# A helical minibinder against the flagellar assembly factor FliW

The site on Chloroflexota FliW poses a problem of mixed chemistry. Leucine, valine and isoleucine side chains form a nonpolar surface across its strands, while the bordering loops carry prolines and charged groups. A binder must cover the former and accommodate the latter, here with a 65-residue helical scaffold.

Target sequence: MQRCDDPTVTLPAKEPSAMPNQLLERSLELTFPEGLVGYPEWSRFILEELPDGGPVAMLQSQDVEEISFLVTVPRLVCPSYAFDTPASVRQLLGLSAGQDPAALCMLVVRQDPLVITANLLGPLLYNPATGLAYQLVLSSSTYSAQHPVVPRGPGSRGD

Starting binder: PSPRDIVAALIRLLVYLHVAKYGDDEEAWAELSRRVRDFLEENFPEEEADELFREMEEYYYELIN

The two are predicted to dock like this:
Amino acid sequence: MQRCDDPTVTLPAKEPSAMPNQLLERSLELTFPEGLVGYPEWSRFILEELPDGGPVAMLQSQDVEEISFLVTVPRLVCPSYAFDTPASVRQLLGLSAGQDPAALCMLVVRQDPLVITANLLGPLLYNPATGLAYQLVLSSSTYSAQHPVVPRGPGSRGD
Amino acid sequence: PSPRDIVAALIRLLVYLHVAKYGDDEEAWAELSRRVRDFLEENFPEEEADELFREMEEYYYELIN
């Protein structure tokens, strides 16, 4: 089992009540029946968008108040991101035939130096209709658990 | 949305948490500013990095006023 890195995601203290009044309209309860990789007991989360509606959300544990993760849409970080969802995971999520799950990836922010990466190796899959979620490890892929959010260097490939 | 938008959202969160912990402490702000500016200059063209940094500063001064 891989040791959990010391995430520098944000301070463990929960943000104060100064948040905008839109949290409840933008929140979605997610249940991970098998928890997160390495933490089977962390099963209940609320997915909340950040206050100004950007593409980043907070996944806040309902089991352990100090535990939260920043998440984003994987294809914003890696446009070609693709993988097959195993049948057992599709059943666990309550997906219909032909329905694809929604996907999120965790962001890691390290502050000295500032480094921002995405975990594309272990996406979080969920079904918005059921609120069921699952962390899938793409062990047969070449995707990185520390994929840079911004491509290194100003130009794209070949420039 | 784009990687630039992800970074912008994360910078706003960093500033919010910074002000909650340090208020308007100038030395703390200089340190955060240096780390963010270095990151932006390494990862974005100069014009975009300057724009993102200006957005960061505007938010900071909004919060401490």

All structures and binding effects described here are computed, and none is measured. Each step modifies the template, meaning the best design so far. Substitutions are always in the binder, and FliW residues are marked as the target's.

## The nonpolar surface and its borders

Step 1 is A9M/F39Y. A9, in helix 1, touches target V56, and F39, in helix 2, rests on target L114 and I116. The variant is predicted to bind more strongly than the starting design, and it becomes the template. M9 extends to target L50, G54 and P55, while Y39 keeps its partners and adds target V115. The added nonpolar contact may outweigh the loss of a salt bridge from binder R12 to target D52, although neither substitution is tested alone.

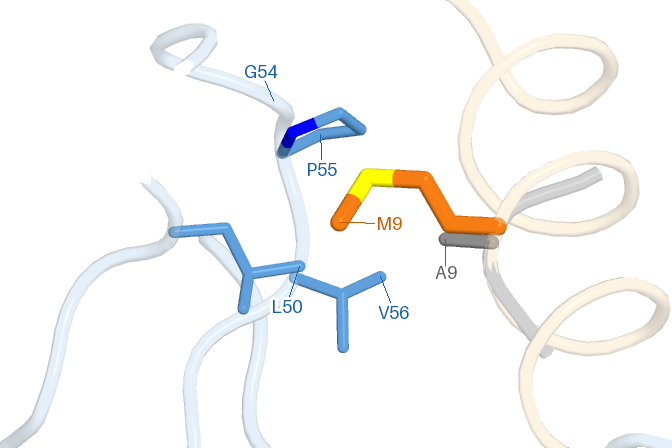
A9M beside target L50, G54, P55 and V56, with the old side chain gray, the new one orange and target residues blue. Each close-up shows one of several predicted models, with close polar atoms joined by dashes; the text follows the consensus of the predictions, so the two can differ.

Step 2 is A20L/R35M. A20 has no stable contact, whereas R35, in helix 2, forms a salt bridge with target D112 and a hydrogen bond to the backbone of target Q111. Predicted binding is much like the template's, and the pair is not kept. L20 stays clear of the target, and M35 lies against target Q111, D112 and L114. Nonpolar contact may compensate for the lost polar bonds.

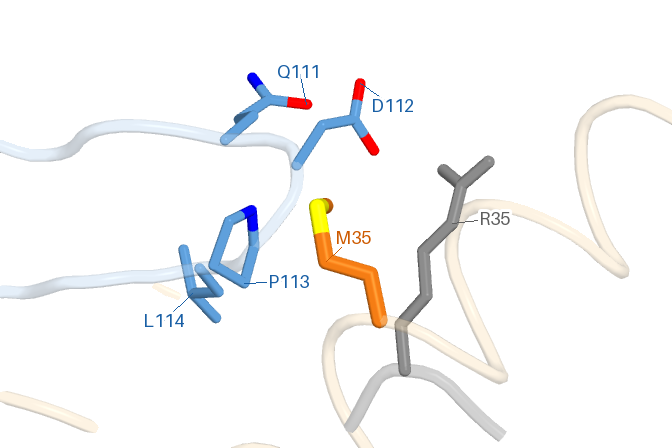
R35M beside target Q111, D112, P113 and L114.

Step 3, I6F/L10N, alters the nonpolar face of helix 1. I6 fits among target P55, V56, T72, L107 and V149, and L10 meets target L107, V109 and I116. Put simply, the binder is expected to stick far less tightly. No reliable binding geometry emerges, so any explanation is tentative: the ring may crowd its site, and the amide would face carbon with few hydrogen-bond partners.

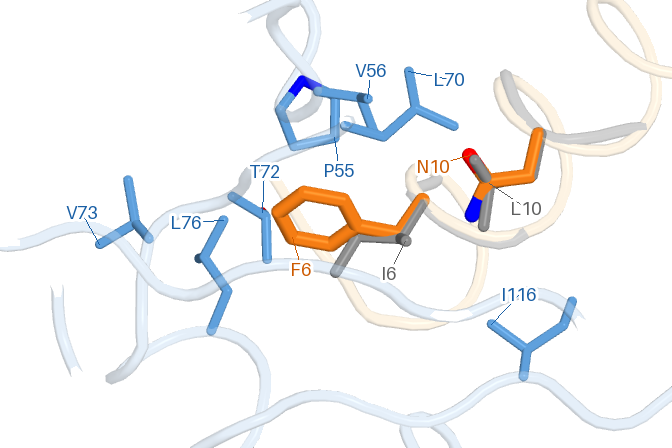
I6F/L10N laid onto the template's pose, near target V56, L70, T72 and I116.

Step 4 is P3F/P45A. P3, at the start of helix 1, contacts target V149 and P151, while P45 lies in a loop with no lasting contact. Introduced into the template, the pair produces a large predicted loss of binding. The binder cannot be placed with confidence. A ring at position 3 may fit poorly, or removing either proline may disturb the local backbone.

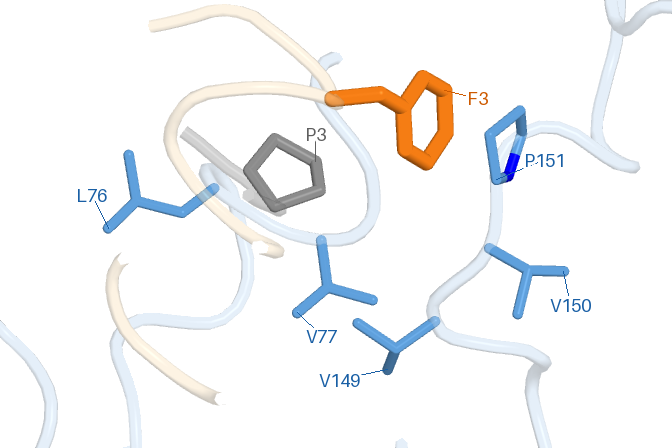
P3F with target L76, V77, V149 and P151.

Step 5 is P1W/L10F. The terminal P1 touches target P55 and L76, and L10 sits on the target's strands. Modelled engagement of the target wanes sharply. W1 adds target G53 and G54, and F10 gains target L70 and L114 but leaves L107. The binder shifts, separating its L14 from target L114 and breaking the R35 salt bridge. The larger rings appear to displace the binder despite making contacts of their own.

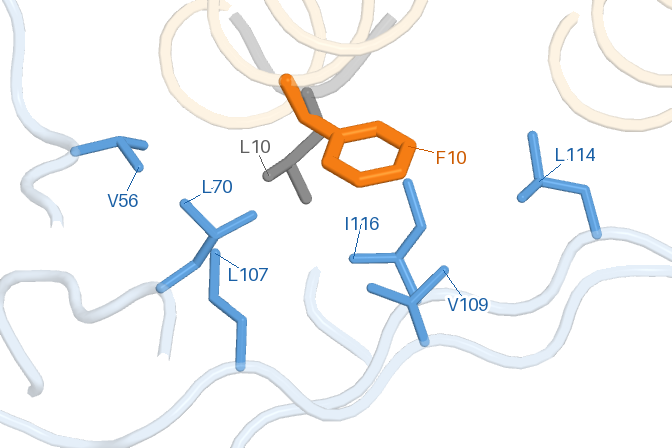
L10F among target L70, L107, V109, L114 and I116.

## The D112 loop and the face of helix 1

Step 6 is Y16R/R35Q. Y16, in helix 1, hydrogen-bonds to the backbone of target A18 and M19 and leans on M19, while R35 pairs with target D112. The variant is expected to show stronger binding, and it becomes the template. R16 has no persistent partner, and Q35 hydrogen-bonds to the backbone of target D112. Binder R12 regains its salt bridge to target D52, and binder N43 hydrogen-bonds to target R152. These indirect gains may explain the result, which cannot be assigned to either substitution.

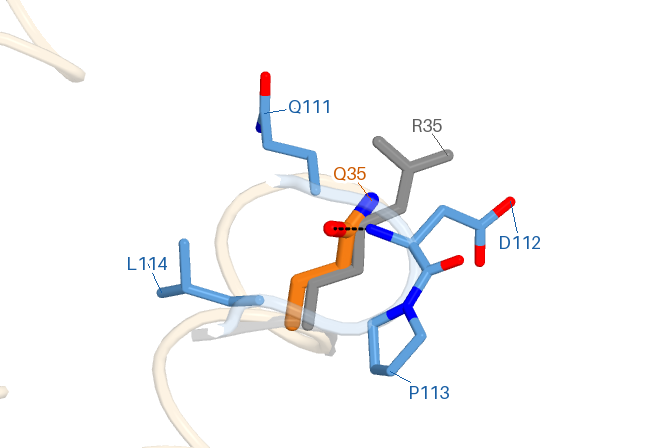
R35Q beside target Q111, D112, P113 and L114.

Step 7 is L10Q/R34Y. L10 covers target L107, V109 and I116, whereas R34, in helix 2, only grazes target D112. This binder is predicted to hold the target far more loosely, and it finds no dependable placement. As with L10N, the likely cost is stripping water from an amide to set it against nonpolar side chains, though R34Y may contribute.

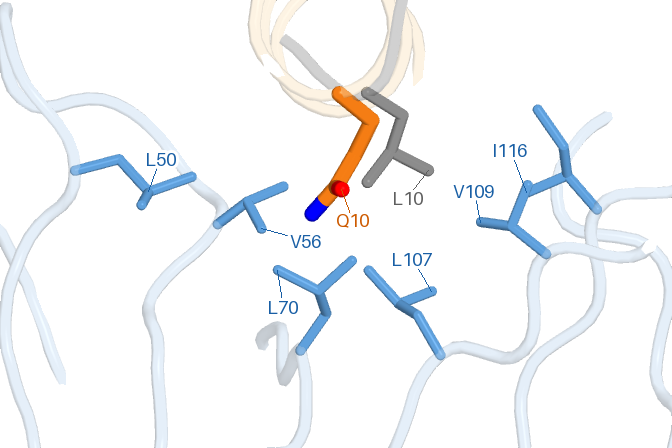
L10Q laid onto the template's pose, near target L107, V109 and I116.

Step 8 is P1I/L14N. P1 touches target P55 and L76, and L14, in helix 1, covers target V109 and L114. The computed grip on the target becomes much weaker. I1 retains the proline's partners, but N14 trades its nonpolar contacts for a hydrogen bond to target Q111. Binder D5 and N43 also lose interactions. The new bond probably cannot repay the loss of the leucine's packing.

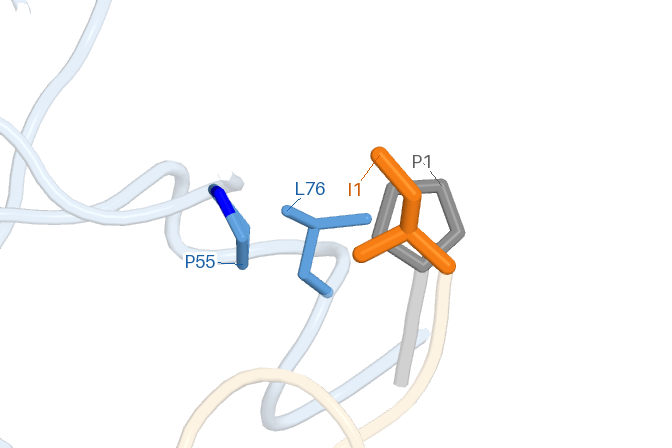
P1I beside target P55 and L76, with the old binder laid onto the new pose.

Step 9 is I6Y/E31D. I6 occupies the site around target V56 and L107, and E31, in helix 2, lies near the like charge of target D112. Together the substitutions produce a large loss in predicted binding. Y6 hydrogen-bonds to target T72 and reaches V77 but abandons V56 and L107, while D31 preserves the like-charge pairing. Binder P1, P3 and D5 lose contacts, suggesting that the ring lifts the start of helix 1. A new salt bridge from binder R34 to target D112 does not make up the loss.

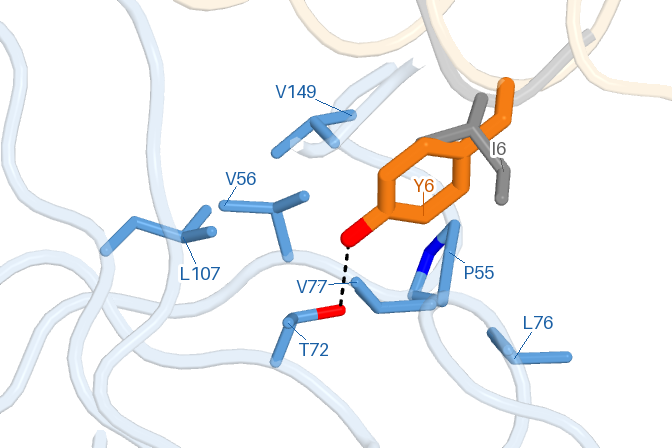
I6Y near target V56, T72, V77 and L107, with the old binder laid onto the new pose.

Step 10, E31Q/R34H, replaces the acid near target D112 and the arginine that brushes it. Engagement is expected to remain about the same, and the template stands. Neither new residue holds a contact, and the bond from binder N43 to target R152 disappears. Removing the like charge brings no evident benefit in this pair, perhaps because water already screens it.

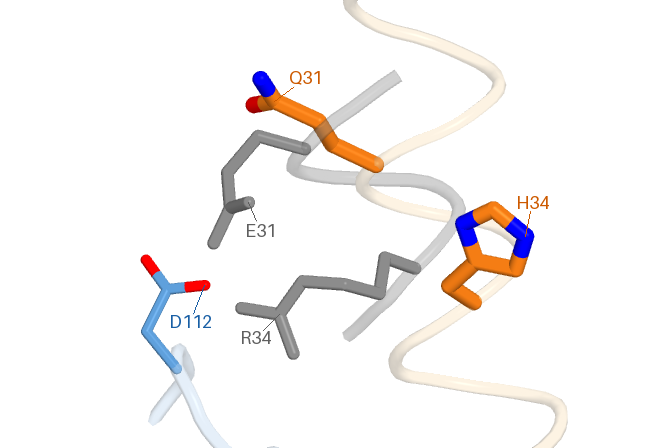
E31Q/R34H near target D112.

## The target's C-terminal loop and adjoining strands

Step 11 is P3R/Q35R. P3 rests on target V149 and P151, and Q35 bonds to the backbone of target D112. The variant is predicted to bind far more weakly than the template. R3 hydrogen-bonds to the backbone of target V77 and V149, and R35 restores its salt bridge, but binder I6 leaves target L107. Because earlier templates accommodate R35, P3R is the likelier cause, possibly by unseating the helix.

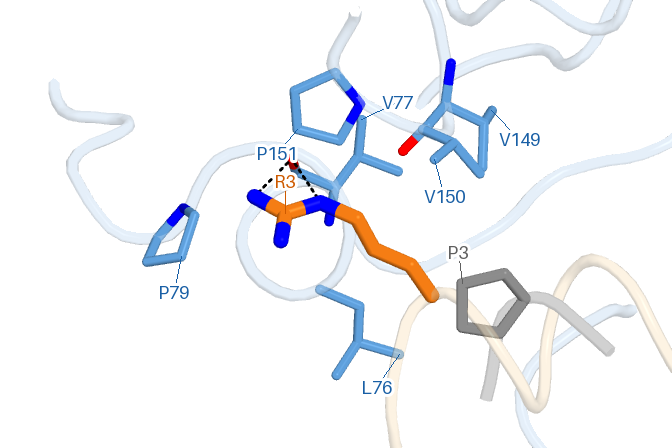
P3R among target V77, V149, V150 and P151.

Step 12 is I6Y/N43G. I6 reaches target V56 and L107, while N43, in helix 2, contacts target V150 and bonds to R152. The modelled complex is much looser. Y6 again bonds to target T72 at the expense of V56 and L107, binder P1, P3 and D5 again lose contacts, and G43 hardly reaches the target. The repeated pattern implicates tyrosine's bulk, although glycine may also weaken helix 2.

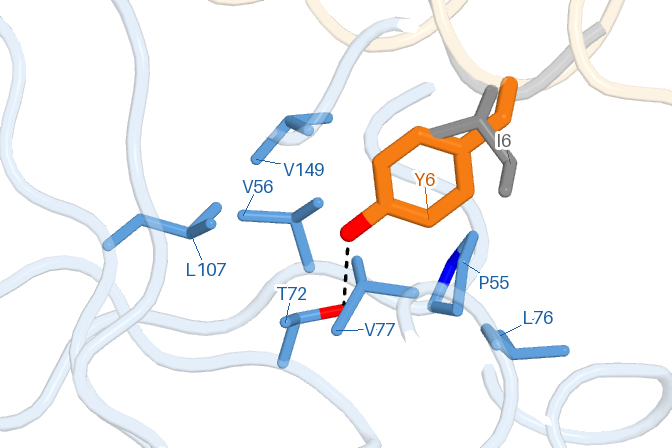
I6Y near target T72, L76, V77 and V149, with the old binder laid onto the new pose.

Step 13 is I6A/Y39N, which replaces the isoleucine over target V56 and L107 and the ring over target L114 and I116. The binder is predicted to stick far less tightly, and no credible arrangement is found. Both substitutions remove nonpolar surface, plausibly leaving both helices poorly supported.

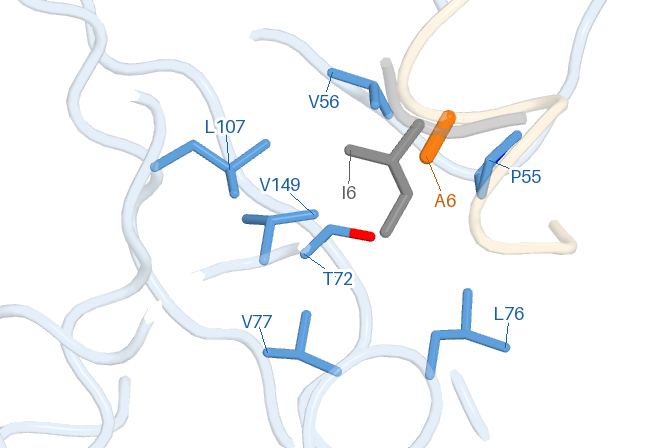
I6A laid onto the template's pose, near target V56, T72, L107 and V149.

Step 14 is L14S/F44V. L14 covers target V109 and L114, and the loop residue F44 contacts target V150. The pair produces a large computed loss of binding. S14 makes no lasting contact, V44 moves to target P151, and the binder shifts, drawing its I6 away from target L107 and V149. The shorter side chains probably fail to hold the original alignment.

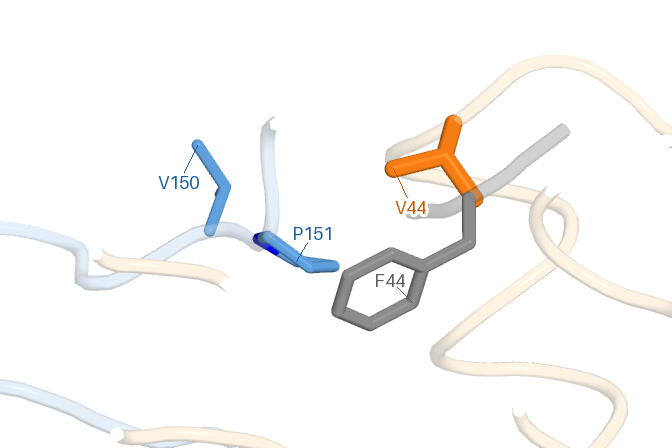
F44V beside target V150 and P151.

Step 15 is R34I/Y39K. R34 lies at the fringe of target D112, and Y39 covers target L114 and I116. Predicted engagement falls steeply, with no trustworthy bound structure. Since position 34 accepts histidine, the more likely cause is placing a charged lysine on the nonpolar patch.

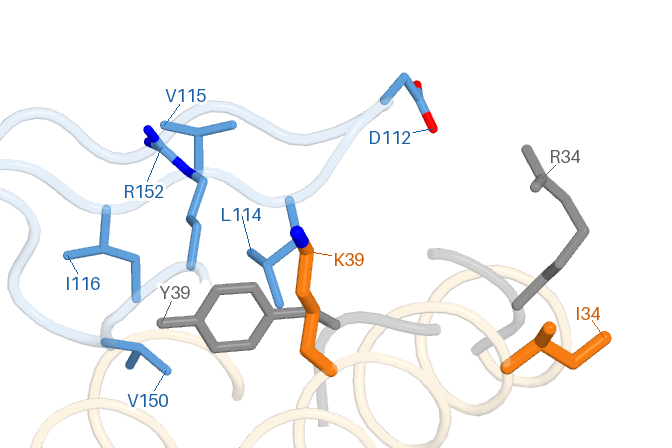
R34I/Y39K with target D112, L114, V115 and I116.

## The patch around target L70

Step 16 is L13Y/D24P. L13, in helix 1, touches target L70, and the loop residue D24 has no regular partner. Binding is expected to be on par with the template, which is retained. Y13 adds target M58 and binder R16 meets target P51, while binder N43 loses its hydrogen bond. This position seems to have room for a ring, without a clear benefit.

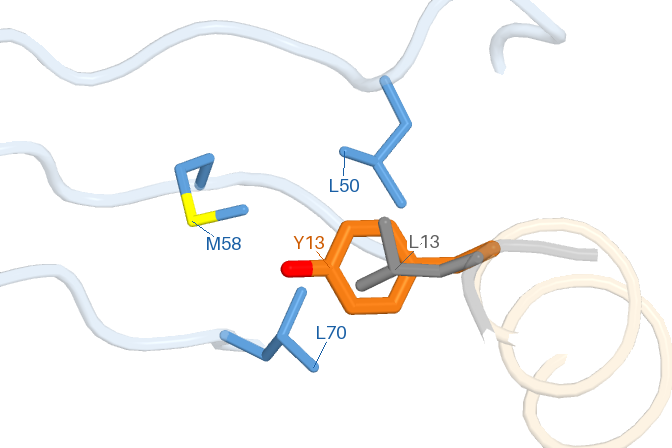
L13Y beside target L50, M58 and L70.

Step 17, L13Y/Q35R, replaces the leucine on target L70 and the glutamine at target D112. This binder is predicted to bind about as well as the template and is not adopted. Y13 again reaches target M58, and R35 forms its salt bridge, but binder L10 leaves target V109. Arginine and glutamine appear roughly interchangeable here, which cautions against crediting R35Q for step 6.

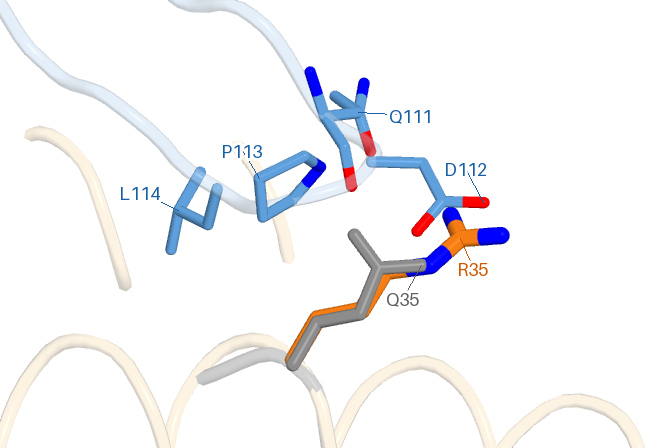
Q35R beside target Q111, D112, P113 and L114.

Step 18, L13F/Q35H, changes the same residues, at target L70 and D112. The binder is predicted to stick less tightly. F13 spans target L50, M58 and L70, and H35 hydrogen-bonds to target D112 but no longer packs against it. Binder L10 loses target V109 and N43 loses its bond. Each of those losses is tolerated in a preceding step, so the contacts do not fully explain the decline.

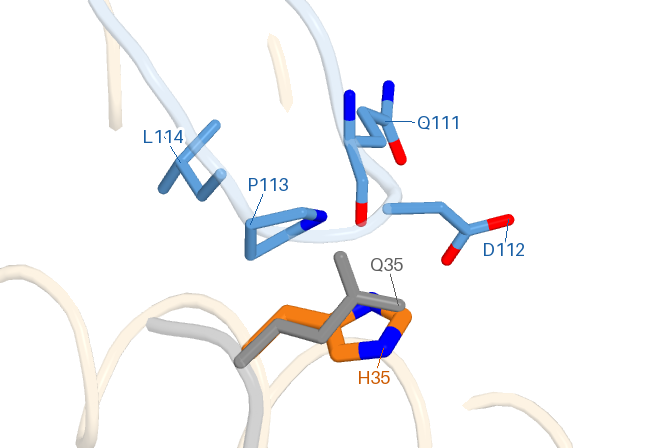
Q35H beside target Q111, D112, P113 and L114.

## Requirements of the interface

The best design is the template from step 6, carrying A9M/Y16R/R35Q/F39Y. Its interface is modelled with confidence, and its predicted binding is far stronger than that of the starting design.

Final binder: PSPRDIVAMLIRLLVRLHVAKYGDDEEAWAELSRQVRDYLEENFPEEEADELFREMEEYYYELIN

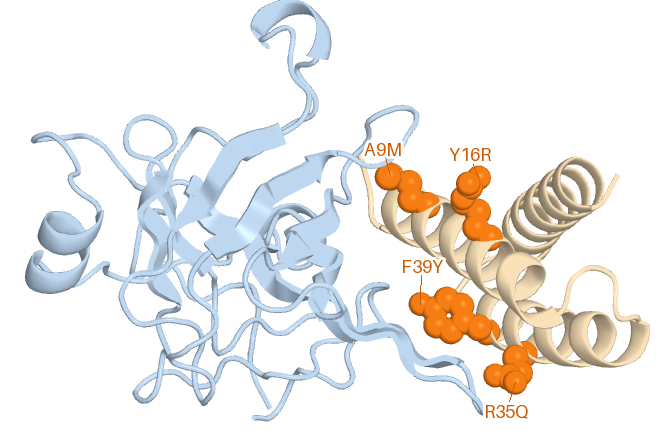
The final complex, with the target pale blue, the binder pale orange and side chains that differ from the start as orange spheres.

The predictions favor an aliphatic face on helix 1: I6 against target V56 and L107, L10 against target L107, V109 and I116, and L14 against target V109 and L114. They also favor M9 along the target's L50–V56 loop, an aromatic residue at 39 over target L114 and I116, and retention of P3 and F44 beside target V149–P151. Because every step pairs two substitutions, these assignments remain inferences.

The borders appear more permissive, with binder position 13 accepting leucine or tyrosine and position 35 accepting glutamine, arginine or methionine. The predictions disfavor rings at 6 and 10, alanine at 6, bulky replacements for P3, and small polar or charged side chains at 10, 14 and 39. Above all, they favor preserving close nonpolar packing over trading it for an added hydrogen bond or salt bridge.